# Mutating a nanobody against a VapC family toxin

The target is a type II toxin-antitoxin system VapC family toxin from Paenibacillus.

Target sequence: MSRNKVVIDTNIWLYVVAGVPSAVRYLTQLLEQQETDMYYSAVTYIEIYSYSNLDNEKRRVFDQLLSIGKIVEVNEQISRVAADLRAARKKETDKNLKLADACVAATALIQSAVLITNDIDDFKNIEQLKCLNPIDPTELNG

Starting nanobody, numbered sequentially along the chain: QVQLVESGGGLVQAEGSLRLSCLVSGDFYNLLIMGWYRQAPGKQREFVARIFLETLAFYADSVRGRFTISKDNSKKTLYLQMGSLQPEDTAVYYCRLLGRNGYWGQGTQVTVSS

The predicted pose of the binder on its target:
Amino acid sequence: MSRNKVVIDTNIWLYVVAGVPSAVRYLTQLLEQQETDMYYSAVTYIEIYSYSNLDNEKRRVFDQLLSIGKIVEVNEQISRVAADLRAARKKETDKNLKLADACVAATALIQSAVLITNDIDDFKNIEQLKCLNPIDPTELNG
Amino acid sequence: QVQLVESGGGLVQAEGSLRLSCLVSGDFYNLLIMGWYRQAPGKQREFVARIFLETLAFYADSVRGRFTISKDNSKKTLYLQMGSLQPEDTAVYYCRLLGRNGYWGQGTQVTVSS
Repeated sequence: MSRNKVVIDTNIWLYVVAGVPSAVRYLTQLLEQQETDMYYSAVTYIEIYSYSNLDNEKRRVFDQLLSIGKIVEVNEQISRVAADLRAARKKETDKNLKLADACVAATALIQSAVLITNDIDDFKNIEQLKCLNPIDPTELNG
Repeated sequence: QVQLVESGGGLVQAEGSLRLSCLVSGDFYNLLIMGWYRQAPGKQREFVARIFLETLAFYADSVRGRFTISKDNSKKTLYLQMGSLQPEDTAVYYCRLLGRNGYWGQGTQVTVSS
């Protein structure tokens, strides 16, 4: 049987390091079940490691955390899909789909993966894209 | 290769205490996500406790308040302090390092007599 596939967006990785219980629980369930391949886009790597004030200890934590998934490069195929997604959003709504979001969505489409993100609204109306938000919103409200 | 070796199991009377240790050896990742699991005879292996990063501990409801998970990165050792032990805690206890490949220890027997 083919394994399930997920593309994990930047905000989920950040919530895991921040100790958000639902993010941590979701990730550990995937690891315990071992039925799901985890991917992340190279743009997610860029966003995480370009954070201001990222010290050496935090860097080491992210190195360990991201090792549980597989990085996906922004190759020509993903670039073409991302470009199409951005053009369609602009044509249909006169609004821009952010470049990073387009790459992440394209990666999920090419991998036939579910996109795991807390920002589902950013990805609305992208045909054939499946999204899942694992975050319990009560854990984020102060 | 990574190996996990548990120790500290044994026979103890009800209401007693034990501390389990799990030594990590071999090619070593930081102890990012580690946990303890147990399997009683005839039952499925179940989650006991997990430590995430340095500070976030999670416990099964059945052990909350009685067990404490901790780790010492300098000794490459995960601990489970078990207090107020009951016969229902009798099981083989396994150490686990979660990750893409995942690793299990061989297990250590804990027997709680009434």

All structures and binding effects described here are computed predictions, not experimental measurements.

## 1. Y29R/N30S/L98A

The first round mutates binder Y29 and N30 in CDR1 and L98 in CDR3. Their contacts are unknown because the starting nanobody, the initial template, cannot be placed reliably on the target. For this variant, the predicted strength of binding shrinks. Its placement is also uncertain, so no contact explains the decline.

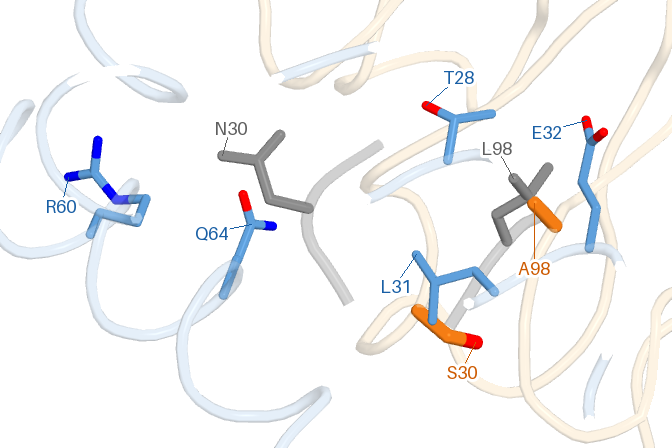
L98A and N30S are shown with target T28, L31, E32, R60 and Q64, with old side chains in gray, new ones in orange and target residues in blue. Each close-up shows one of several predicted models, with close polar atoms joined by dashes; only those that persist from model to model count as bonds in the text.

## 2. I33G/G99F/R100T

Binder I33 in CDR1 and G99 and R100 in CDR3 likewise have no assignable partners. According to the structural model, I33G/G99F/R100T decreases binding to the target. No dependable complex emerges. Moving a glycine from one loop to another could alter the flexibility of both, but the cause is unresolved.

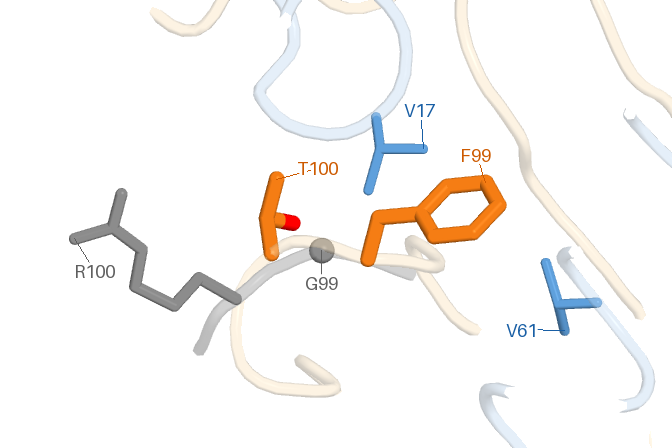
R100T and G99F are shown with target V17 and V61, with the old binder overlaid on the new pose.

## 3. L32P/L53Y

This round replaces binder L32 in CDR1 and L53 in CDR2, neither of which has known contacts in the template. The prediction is that the pair reduces binding. Proline restricts the backbone and tyrosine adds bulk, but without a trustworthy pose neither can be blamed.

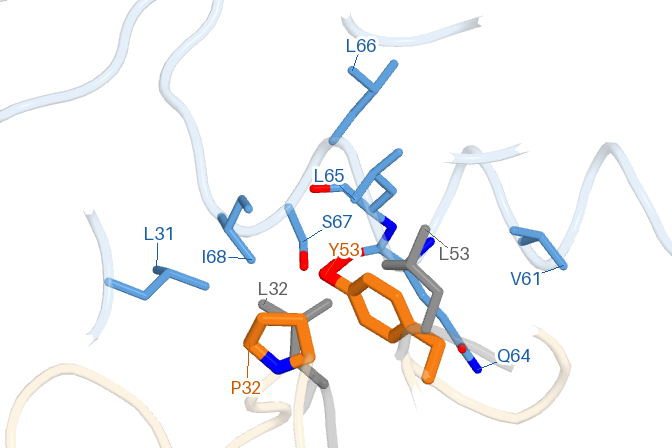
L53Y and L32P are shown with target L31, V61 and Q64 to I68, with the old binder overlaid on the new pose.

## 4. N30D/L32R

Opposite charges replace N30 and L32 in the binder's CDR1, whose position on the target is still undefined. Against the template, the variant is predicted to be the weaker binder. It too lacks a settled pose, leaving the loss unexplained.

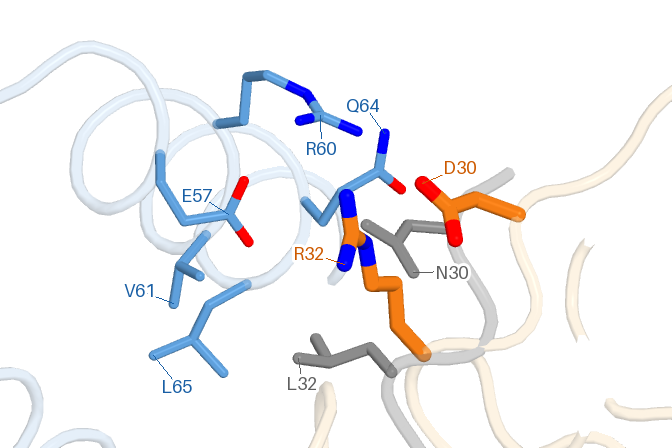
N30D and L32R are shown with target E57, R60, V61, Q64 and L65.

## 5. R96S

Binder R96, at the base of CDR3 and with no established partner, becomes a small, neutral serine. Carrying R96S, the binder is expected to attach less firmly. The arginine appears preferable, although no reliable structure shows why. The starting sequence remains the template.

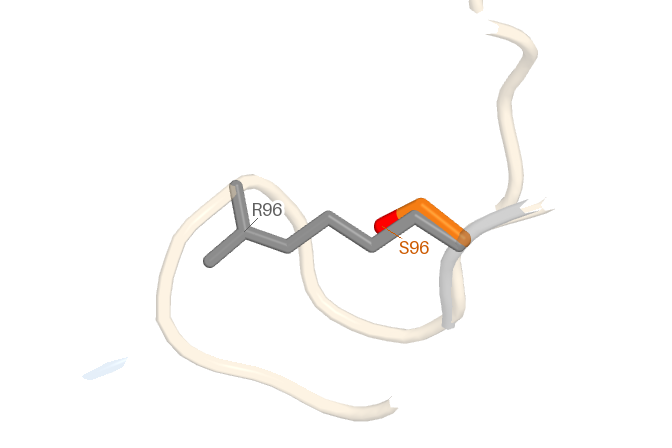
R96S is shown with the old binder overlaid on the new pose and no target residue near enough to draw.

## 6. L31I

Binder L31 in CDR1, also without assignable contacts, becomes its isomer isoleucine. For the L31I variant, the predicted strength of binding grows greatly, and it becomes the template.

The nanobody now has a defined pose, in which the backbone of I31 hydrogen-bonds to target Q64. Because this contact does not use the side chain, the benefit is probably indirect. Isoleucine branches next to the backbone and may favor a loop shape that fits the target.

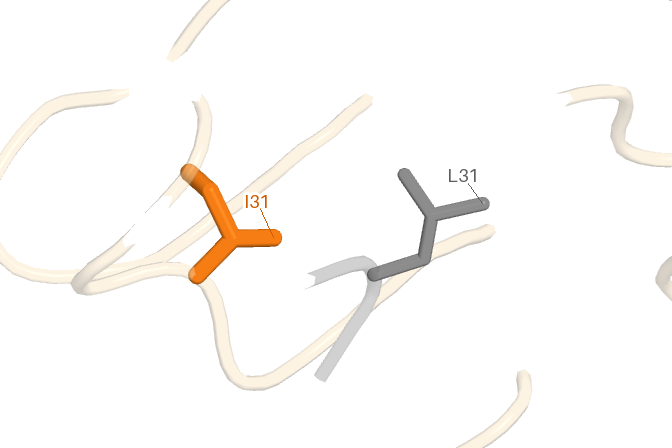
L31I is shown with the old binder overlaid on the new pose and no target residue near enough to draw.

## 7. F28T/Y29F/G102N

Binder F28 and Y29 in CDR1 make no lasting contact, while G102 in CDR3 forms a backbone hydrogen bond to target Q34. According to the structural model, F28T/Y29F/G102N increases binding, and all three mutations are carried forward.

Binder F29 rests against target D63, Q64 and S67 and forms a backbone hydrogen bond to Q64, which binder T28 only grazes. N102 packs against and hydrogen-bonds to target Q34, and also bonds to the backbone of target L31. Elsewhere, binder I33 leaves target L31, and binder L53 and E54 lose their contacts with Q64. The new ring packing and amide bonds plausibly outweigh these losses, but no mutation can be credited alone.

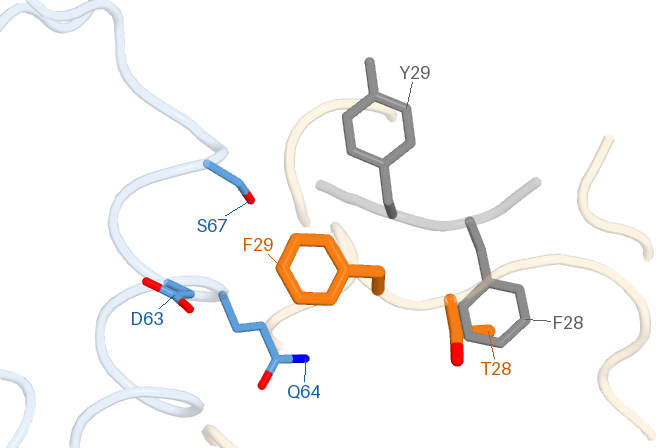
Y29F and F28T are shown with target D63, Q64 and S67.

## 8. I33A/R100K

In the template, I33 in CDR1 lies against target T28, and R100 in CDR3 hydrogen-bonds to the backbone of target S67. The prediction is that I33A/R100K enhances binding, so this variant becomes the template.

Binder A33 has no persistent contact, and K100 merely brushes target Q34, S67 and I68. Binder G99 gains a backbone hydrogen bond to Q34, while F29 loses its bond to Q64 and F52 its packing on target L27. Smaller side chains may let the loops settle differently, but the contacts do not clearly account for the gain.

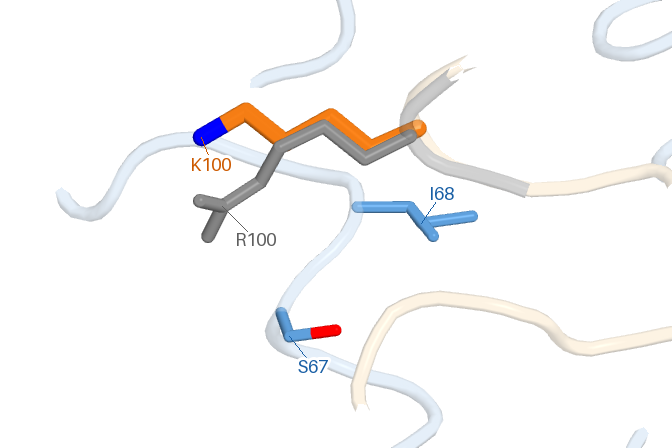
R100K is shown with target S67 and I68.

## 9. N30V/G99V

Binder N30 in CDR1 hydrogen-bonds to target S67, and the backbone of G99 in CDR3 to target Q34. With valine at both positions, the variant is predicted to be much the weaker binder, and the template is kept.

The model no longer places the nanobody with confidence. Valine cannot reproduce the hydrogen bonding of an asparagine side chain and permits fewer backbone conformations than glycine. Either change could be responsible.

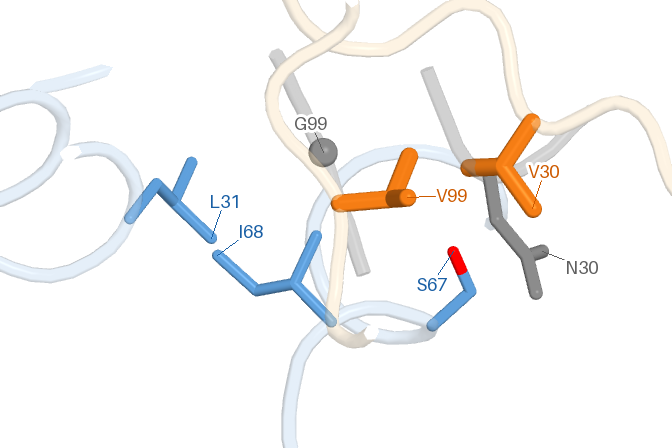
G99V and N30V are shown with target L31, S67 and I68.

## 10. L53V

Binder L53 in CDR2 packs against target V17 and V61. Carrying L53V, the binder is expected to attach less firmly, and the mutation is dropped.

V53 makes no sustained contact, probably because it is too short to reach these hydrophobic residues. Binder T28 and F29 gain backbone hydrogen bonds to target Q64, and F52 regains target L27, but these apparently do not compensate.

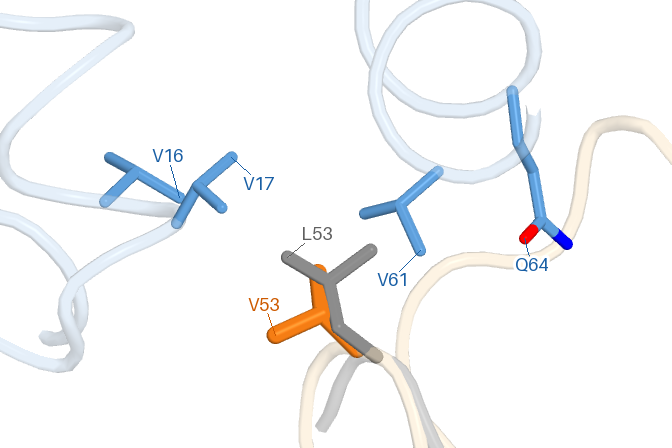
L53V is shown with target V16, V17, V61 and Q64.

## 11. N30F/F52M

This round alters binder N30, the partner of target S67, and F52 in CDR2, which covers target V16 and V24. For this variant, the predicted strength of binding shrinks sharply, so the template stands.

F30 lies against S67 without a hydrogen bond, and M52 contacts target L27 instead of the valines. Binder G99 and N102 also lose their hydrogen bonds to target Q34. The nonpolar replacements seem to fit poorly enough to disturb CDR3, though their effects cannot be separated.

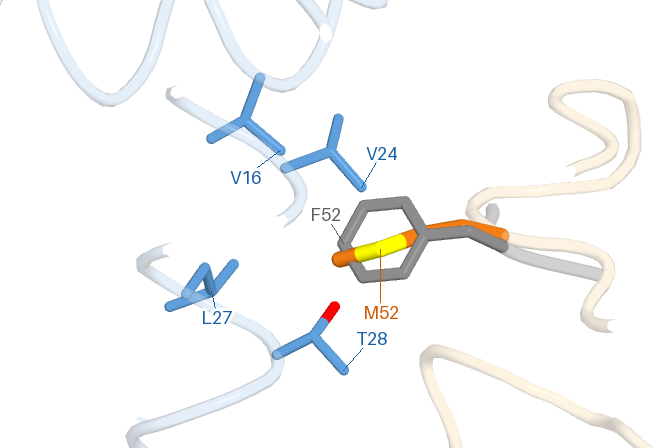
F52M is shown with target V16, V24, L27 and T28.

## 12. F52H/L56F

Both mutations fall in CDR2, where F52 contacts target V16 and V24 and L56 rests on target G19. According to the structural model, F52H/L56F greatly decreases binding, and neither is retained.

H52 keeps V24 and hydrogen-bonds to target T28 but loses V16. F56 spreads over target V17, A18 and G19. In CDR3, L98 leaves target L31, and G99 and N102 lose their hydrogen bonds to Q34. Local gains in one loop may therefore come at the cost of seating another.

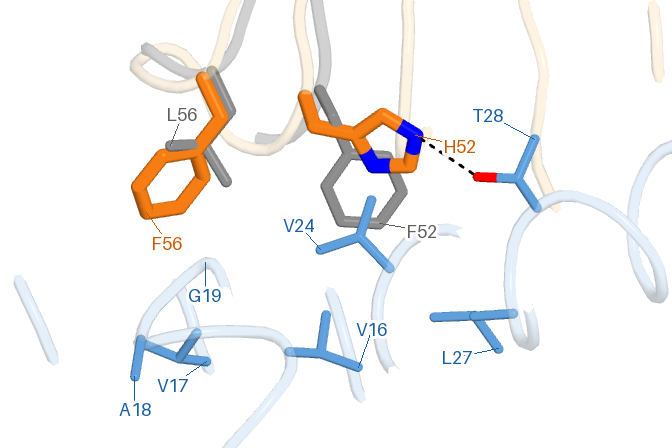
F52H and L56F are shown with target V16 to G19, V24, L27 and T28.

## 13. L32N

Binder L32 in CDR1 nestles among target L31, Q64, L65 and I68. The prediction is that L32N severely reduces binding, and the template is unchanged.

No reliable pose remains. Asparagine is close to leucine in size, so the likely problem is polarity: its amide would shed water to enter a largely hydrophobic site. This single mutation points to L32 as an anchor.

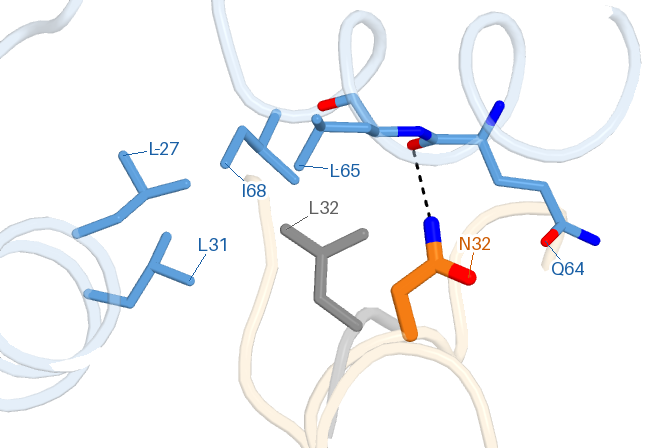
L32N is shown with target L27, L31, Q64, L65 and I68.

## 14. I31L/K100E/N102R

Binder I31 bonds through its backbone to target Q64, K100 lightly touches target Q34, S67 and I68, and N102 bonds to target Q34 and L31. Against the template, I31L/K100E/N102R is predicted to be by far the weaker binder and is set aside.

The pose becomes uncertain again. This agrees with the advantage of isoleucine in round 6, but the charge reversal at 100 and the long arginine at 102 may also contribute.

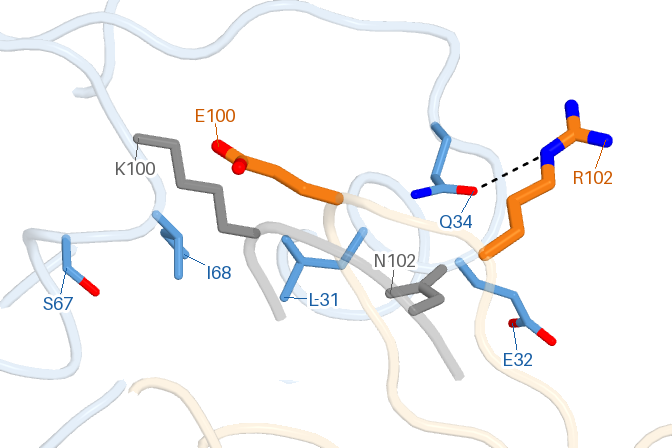
N102R and K100E are shown with target L31, E32, Q34, S67 and I68.

## 15. N30T/F52L/N102T

In the template, N30 bonds to target S67, F52 covers target V16 and V24, and N102 bonds to target Q34 and L31. Carrying N30T/F52L/N102T, the binder is expected to attach much less firmly, and the variant is not kept.

Binder T30 and T102 only skim S67 and Q34, respectively. L52 has no stable contact, and L56 loses target G19. The replacements retain polar or hydrophobic character but probably lack the necessary reach and shape, with the share of each unknown.

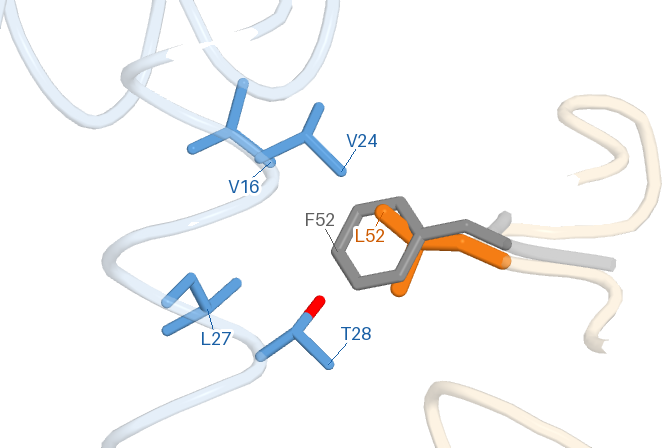
F52L is shown with target V16, V24, L27 and T28.

## The resulting design

The best design is the round 8 variant, which carries F28T/Y29F/L31I/I33A/R100K/G102N. It has a confidently modelled interface and is predicted to bind far better than the starting nanobody.

Final sequence: QVQLVESGGGLVQAEGSLRLSCLVSGDTFNILAMGWYRQAPGKQREFVARIFLETLAFYADSVRGRFTISKDNSKKTLYLQMGSLQPEDTAVYYCRLLGKNNYWGQGTQVTVSS

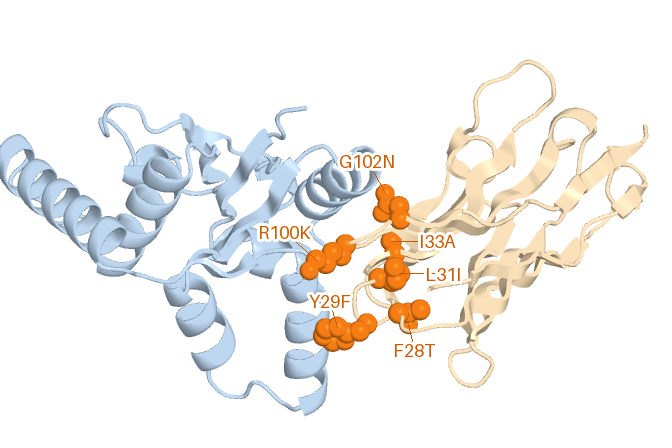
The final complex is shown with the target in pale blue, the binder in pale orange and side chains that differ from the start as orange spheres.

## What the predictions favor

The predictions favor hydrophobic packing on the target's helices, supported by well-placed hydrogen bonds. Single mutations give the clearest evidence: isoleucine at binder position 31, leucine at 32 against target L31, L65 and I68, and leucine at 53, long enough to reach target V17 and V61.

Evidence from combined mutations favors phenylalanine at 29 against target D63, Q64 and S67, asparagine at 30 for S67, and phenylalanine at 52 over V16 and V24. In CDR3, it favors glycine at 99 and asparagine at 102, both bonding to target Q34.

Other contacts are modelled but not tested individually. Target E32 forms a salt bridge with binder R50 and a hydrogen bond with framework Y37. Binder L56 rests on target G19, F58 on V24, and L98 on L31 and E32.

The predictions argue against a polar residue at 32, a shorter one at 53, a return to leucine at 31, and combinations that replace N30 or F52. Added contacts deserve caution when they come at the expense of the hydrophobic anchors or the hydrogen bonds to target Q34.